Student: The target is a MarR family winged helix-turn-helix transcriptional regulator from Ferrimonas: MELLRLEKLAQTAKHFDLELNINQLWAFIMVCRNEGISSSELMQQTGLTKATASRALRLLADKVDPHRDGYHMIELRHDPKDYRVRRAYLTTKGLEVRSALEQAMQ

The starting antibody Fv, numbered sequentially along each chain, is: VH: EVQLVESGGGLVQPGGSLRLSCAASGFTVSESALVWVRQAPGKGLEWVAFILGVNDLIYYADTMKGRFTISRDNSKNTLYLQMNSLRAEDTAVYYCTRRDLKRETQDVWGQGTLVTVSS VL: DIQMTQSPSSLSASVGDRVTITCSASSSVPSVYWYQQKPGKSPKPWIYRTSNLESGVPSRFSGSGSGTDFTLTISSLQPEDFATYYCQHKYDFRMTFGQGTKVEIK

Here is the predicted structure of the unmutated complex.
Amino acid sequence: MELLRLEKLAQTAKHFDLELNINQLWAFIMVCRNEGISSSELMQQTGLTKATASRALRLLADKVDPHRDGYHMIELRHDPKDYRVRRAYLTTKGLEVRSALEQAMQ
Amino acid sequence: EVQLVESGGGLVQPGGSLRLSCAASGFTVSESALVWVRQAPGKGLEWVAFILGVNDLIYYADTMKGRFTISRDNSKNTLYLQMNSLRAEDTAVYYCTRRDLKRETQDVWGQGTLVTVSS
Amino acid sequence: DIQMTQSPSSLSASVGDRVTITCSASSSVPSVYWYQQKPGKSPKPWIYRTSNLESGVPSRFSGSGSGTDFTLTISSLQPEDFATYYCQHKYDFRMTFGQGTKVEIK
């Protein structure tokens, strides 16, 4: 039953202490599907505002602000062809979260 | 108190089978990441298998693939390792351990149970 | 598939000596984890994510490194530090230990 898979997804996310809203979950999934996605590509593909996309990516990364850790599930790297562009990649923790969430959907 | 206690080790002949148990207390296997690690006498640590209790994501080390099965019984709060087609090189102390998902270390270890594979 | 090679395999040193143990990965890893094991005992977590000391680990211990080369350092060896130290790499819940470094007190 499809609702049982959604319940398992929620239980799995809770297991990692994730308190993501829908837009933050969506942002993480987009990085999982398209490693190297830029902030602007994320906005274009999801319709998220710049502010919402930026906050979601910071929450998923190492720091929300100088005093609050993020989830350490992604890493933001500068694009070598345009240093102003940052691209999102999974960390080893991010890969583990992805694998666990994918298992929940089976 | 958080604790893991292994049992089921012993002497077995090559080609034989053995099932190890790991009883958990102070936490639940269904909400834990659990691991089997072994250590041959006088040798180093070797990862064997992993299970994520919430959804049964399972991985095995390549050297154990097809011969060992990790499983759990939530009603008994117990982790298992079924070992088949045992070989002399499987002789080791087998530890069950819990992986802390925050720090990513194995933070709780049992005392180990010795498996000896010998004629 | 990443191999972890520790050096040296064993060493003897005097109380007060500076001791350095190395851990080399066959390809780049984001971090390593260290465990201490005393004779007849189960391993204990010691250092997580390369440089973070576990609770109760004395400040004379430190970890560092990046890429393929990592170290555990004891600034002033004490009698209670004799043990075998293992480094560990993790990827997508899979893990690999180094072969261990046995530290003996002269």

Tutor: All structures and effects on binding here are computed predictions, not measurements.

Student: What does asparagine in place of heavy Lys102 do?

Tutor: The design ranks far worse and has no reliable pose. This CDR-H3 lysine only grazes target Asp17, but losing a positive charge near that acid may matter.

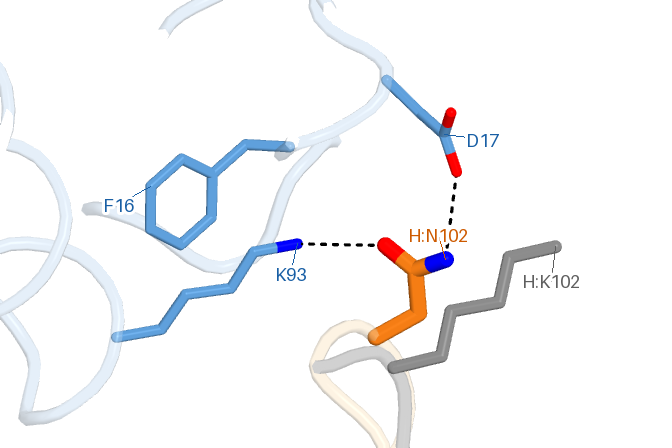
Asparagine in place of heavy Lys102 near target Phe16, Asp17 and Lys93, with the old side chain gray, the new one orange and target residues blue. The close-ups each come from a single predicted structure, whose polar contacts are dashed; a bond that most other predictions lack is treated as absent in the text.

Student: And tyrosine in place of heavy Arg99, also in CDR-H3?

Tutor: Predicted affinity is about unchanged, so the starting design stays. Arginine's salt bridge to target Glu96 gives way to a hydrogen bond and packing against the same residue. Light Arg49 gains contact with target His72, while light Phe93 loses its contact with Phe16 and its backbone hydrogen bond to Glu96. These changes may cancel.

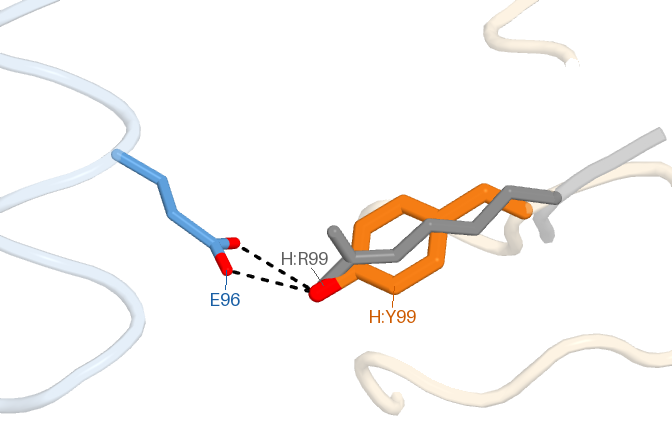
Tyrosine in place of heavy Arg99, beside target Glu96.

Student: How about glycine in place of light Asp92?

Tutor: It is predicted to impair binding severely, leaving the pose uncertain. In CDR-L3, the aspartate rests against target Leu95 and hydrogen-bonds to Ser99. Glycine has no side chain for either job and may loosen the loop.

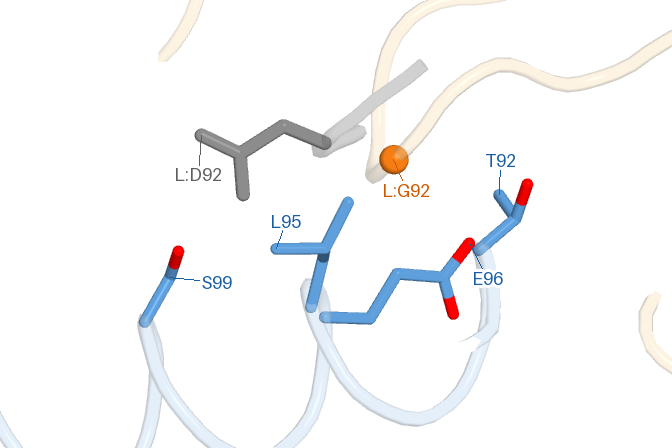
Glycine in place of light Asp92, near target Leu95, Glu96 and Ser99.

Student: What about tryptophan in place of heavy Val54, tyrosine in place of heavy Arg99 and glutamate in place of light Pro30 together?

Tutor: The predicted effect is strongly negative. Val54, in CDR-H2, lies against target Gln11, Thr12 and His15, and its backbone hydrogen-bonds to Lys8. Arg99 pairs with Glu96, and Pro30, in CDR-L1, just brushes Thr92. With no dependable new pose, no single mutation can be blamed.

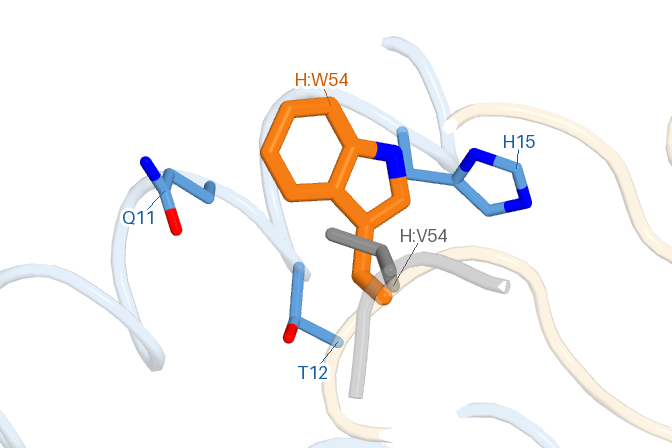
Tryptophan in place of heavy Val54, overlaid on the earlier pose near target Gln11, Thr12 and His15.

Student: Suppose we combine tyrosine in place of heavy Arg99, glutamine in place of heavy Glu104 and asparagine in place of light Asp92?

Tutor: Predicted affinity increases, and all three carry forward into the best design so far. Glu104, in CDR-H3, hardly reaches target Lys93, whereas glutamine sits against Lys93 and Glu96 and hydrogen-bonds to Thr92 and Glu96. Tyr99 also hydrogen-bonds to Glu96, and Asn92 keeps the contacts with Leu95 and Ser99, though light Phe93 loses touch with target Phe16. Removing negative charges near Glu96 plausibly helps, but neither amide is tested alone, so the credit belongs to the set.

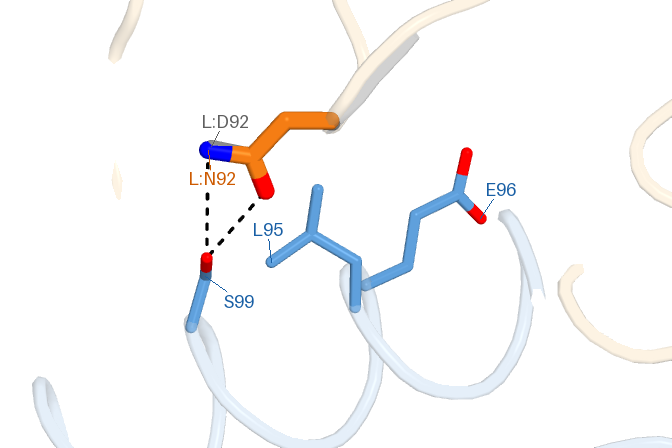
Asparagine in place of light Asp92, near target Leu95, Glu96 and Ser99.

Student: On that design, what does glutamine in place of heavy Asn55 do?

Tutor: It makes a much poorer predicted binder, with no trustworthy pose. This CDR-H2 asparagine nestles against target Lys8 and Gln103, hydrogen-bonding to the backbone of Ala100 and, through its own backbone, to Gln103. Glutamine keeps the amide, so its extra length is the likely problem.

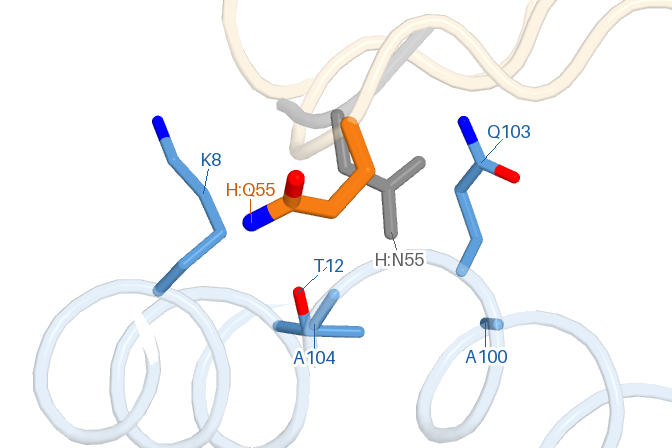
Glutamine in place of heavy Asn55, overlaid on the earlier pose near target Lys8, Ala100 and Gln103.

Student: And tyrosine in place of heavy Asn55?

Tutor: That also ranks far worse, again without a settled pose. Both replacements are larger than asparagine, which suggests limited room between target Lys8 and Gln103. Asn55 stays.

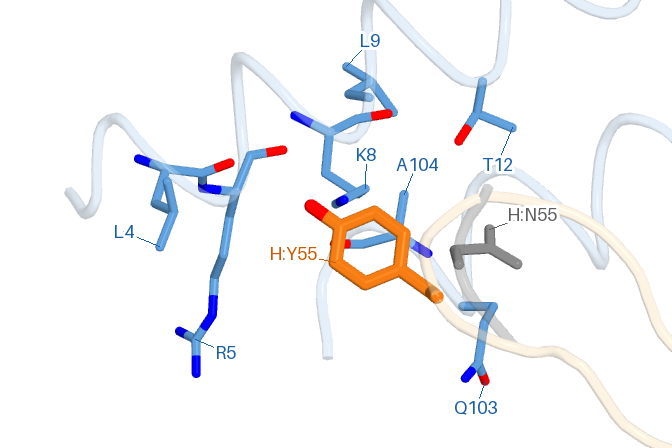
Tyrosine in place of heavy Asn55, overlaid on the earlier pose near target Lys8, Thr12 and Gln103.

Student: What about tryptophan in place of heavy Val54, as the only new mutation?

Tutor: It is predicted to improve binding and joins the best design so far. Valine's contact with target Gln11 and backbone hydrogen bond to Lys8 go, but tryptophan still lies against Thr12 and His15 and adds a hydrogen bond to Thr12. Its broad ring, which carries a hydrogen-bond donor, seems to suit this helix surface.

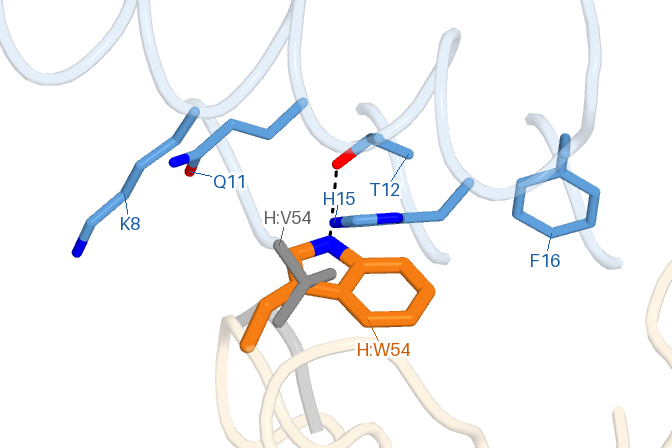
Tryptophan in place of heavy Val54, near target Lys8, Thr12 and His15.

Student: Then glutamate in place of light Pro30?

Tutor: The predicted effect is positive, so it is kept too. Proline only leans on target Thr92. Glutamate touches Thr91 as well and hydrogen-bonds to both the side chain and backbone of Thr92, which proline's ring cannot do. The design now holds all three mutations that ranked far worse together earlier, but with heavy Gln104 and light Asn92 alongside, so their effect appears to depend on the background.

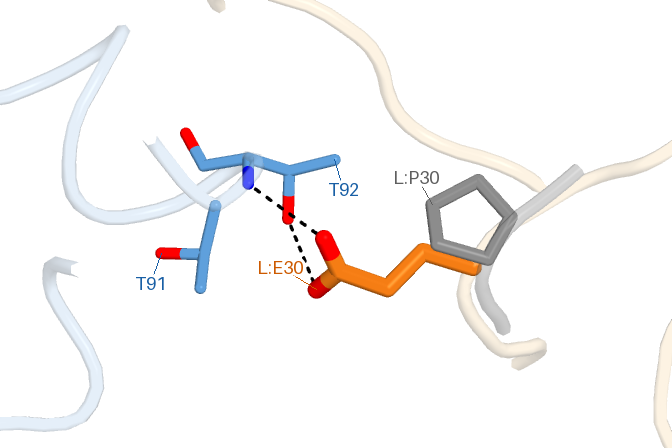
Glutamate in place of light Pro30, beside target Thr91 and Thr92.

Student: How does the heavy chain take isoleucine in place of Val29, glutamine in place of Asn55 and arginine in place of Lys102?

Tutor: Predicted affinity decreases sharply, and the pose changes. Position 29, in CDR-H1, makes no lasting target contact either way. Position 55 loses its contact with target Gln103. Lys102 by now forms a salt bridge with target Asp17, whereas arginine pairs with Glu35, touches Leu95 and sits near the like-charged Arg98. Gln55 already ranks poorly alone, but the blame here cannot be divided.

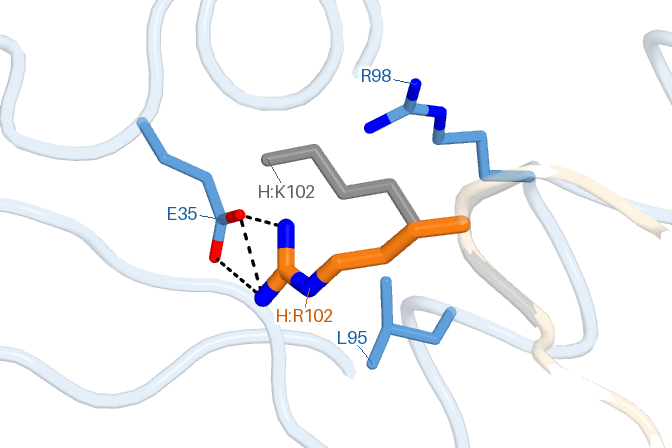
Arginine in place of heavy Lys102, with the binders superimposed, near target Glu35, Leu95 and Arg98.

Student: What does serine in place of heavy Gln106 do?

Tutor: The design ranks about the same, and the mutation is not kept. Neither residue at this CDR-H3 position holds a contact with the target. Heavy Trp54 gains a backbone hydrogen bond to target Lys8, without evident benefit.

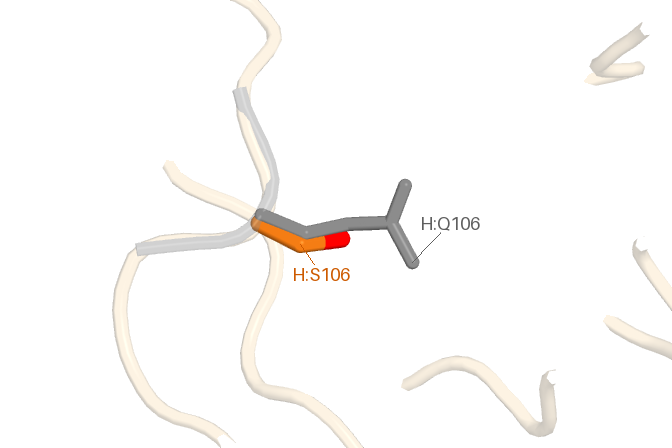
Serine in place of heavy Gln106, with no target residue close enough to draw.

Student: And arginine in place of heavy Lys102 by itself?

Tutor: It is a far poorer predicted binder, and its pose is unresolved. Arginine keeps the charge that pairs with target Asp17, so charge alone seems insufficient. Since asparagine also ranks far worse, the site may need both lysine's charge and its slim shape.

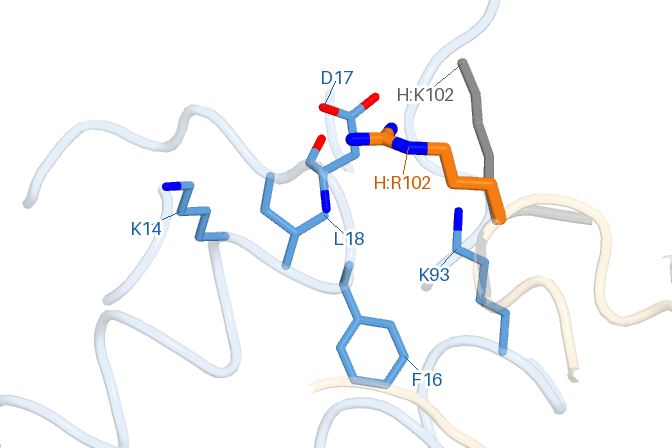
Arginine in place of heavy Lys102, overlaid on the earlier pose near target Phe16, Asp17 and Lys93.

Student: What about methionine in place of heavy Leu52, leucine in place of light Tyr91 and glutamate in place of light Asn92?

Tutor: They are predicted to impair binding greatly, and the antibody sits differently. Heavy position 52, in CDR-H2, moves from target Ala100 to Glu96. In CDR-L3, position 91 leaves Leu95 for Gln106, and position 92 abandons Leu95 and Ser99 for a salt bridge with Lys8 and backbone hydrogen bonds with Gln103. The new contacts apparently do not make up for the old arrangement.

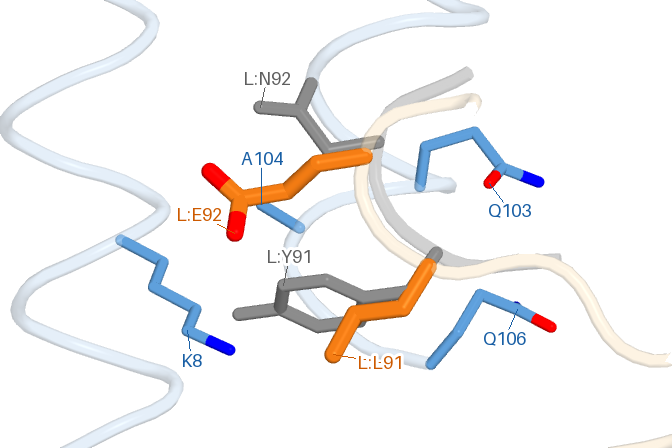
Leucine in place of light Tyr91 and glutamate in place of light Asn92, with the binders superimposed, near target Lys8, Gln103 and Gln106.

Student: How about histidine in place of heavy Leu57, tyrosine in place of light Glu30 and leucine in place of light Phe93?

Tutor: The combination ranks much worse and cannot be placed with confidence. It disturbs Leu57 of CDR-H2 against target Ser99 and Gln103, Glu30's hydrogen bonds to Thr92, and Phe93 of CDR-L3 against Glu96. Any of these could be responsible.

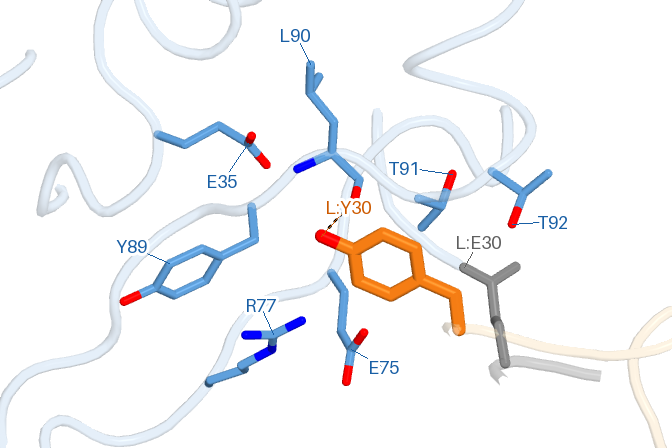
Tyrosine in place of light Glu30, near target Tyr89, Thr91 and Thr92.

Student: And phenylalanine in place of both heavy Leu52 and heavy Leu57, with aspartate in place of light Asn92?

Tutor: Predicted affinity decreases steeply, with a shifted pose. The leucines touch target Ala100, Ser99 and Gln103, while the rings land on His15, Phe16 and Glu96. Asp92 leaves Leu95 and Ser99 for Lys8 and Gln103. Aspartate fits the original pose in the starting design, so the bulkier rings are plausible culprits, though neither is tested alone.

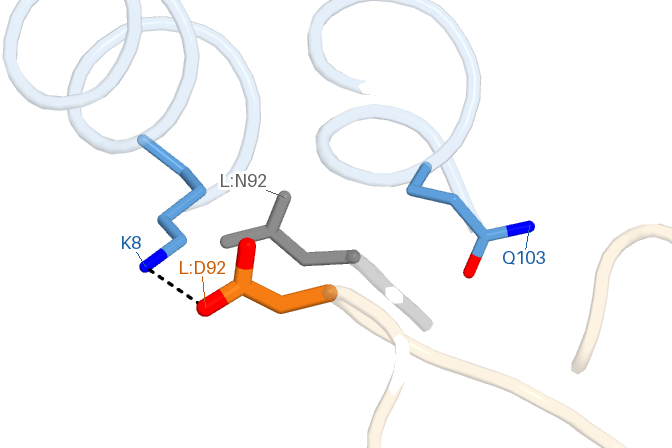
Aspartate in place of light Asn92, with the binders superimposed, near target Lys8 and Gln103.

Student: What about asparagine in place of heavy Asp56, phenylalanine in place of heavy Tyr99 and asparagine in place of light Lys90?

Tutor: The predicted effect is heavily negative, and no reliable pose emerges. Asp56 in CDR-H2 and Lys90 in CDR-L3 only skim target Gln103 and Thr92, respectively. Phenylalanine lacks the hydroxyl tyrosine offers Glu96, a possible cause, but the other mutations could disturb their loops.

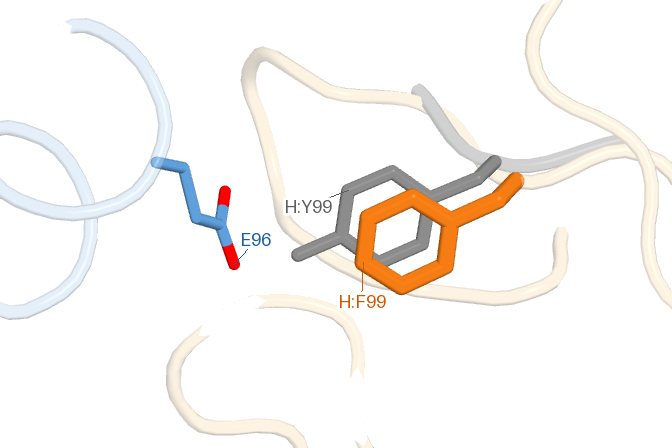
Phenylalanine in place of heavy Tyr99, beside target Glu96.

Student: Which design is best overall?

Tutor: The one with heavy Trp54, Tyr99 and Gln104 and light Glu30 and Asn92. It ranks far better than the start, with a confidently predicted interface: VH: EVQLVESGGGLVQPGGSLRLSCAASGFTVSESALVWVRQAPGKGLEWVAFILGWNDLIYYADTMKGRFTISRDNSKNTLYLQMNSLRAEDTAVYYCTRYDLKRQTQDVWGQGTLVTVSS VL: DIQMTQSPSSLSASVGDRVTITCSASSSVESVYWYQQKPGKSPKPWIYRTSNLESGVPSRFSGSGSGTDFTLTISSLQPEDFATYYCQHKYNFRMTFGQGTKVEIK

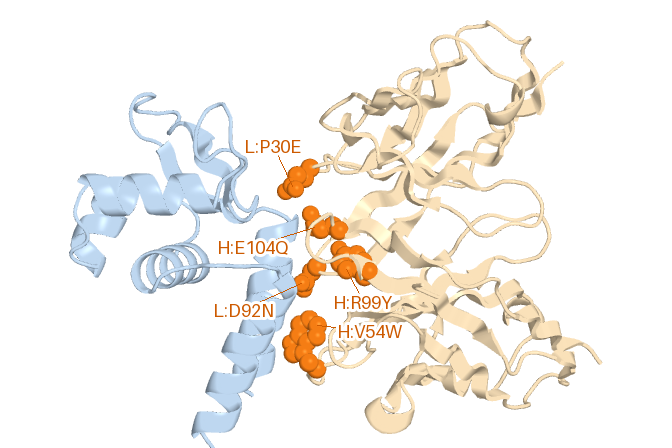
The final complex, with the target pale blue, the binder pale orange and side chains that differ from the start as orange spheres.

Student: So what does this target want from a binder?

Tutor: Along the target helix from Thr92 to Gln103, the predictions favor polar partners: neutral hydrogen bonders at heavy Tyr99 and Gln104 for Glu96, light Glu30 for Thr92, and a short polar side chain such as light Asn92 for Ser99. Packing comes from light Tyr91 and Phe93 and heavy Leu52 and Leu57. Across the site, they favor heavy Trp54 against target Thr12 and His15, with heavy Leu101 on His15 and Phe16, and heavy Lys102 beside Asp17.

They argue against larger residues at heavy 55, asparagine or even arginine at heavy 102, and glycine at light 92. Replacing several packing residues at once also ranks poorly, even when new salt bridges appear.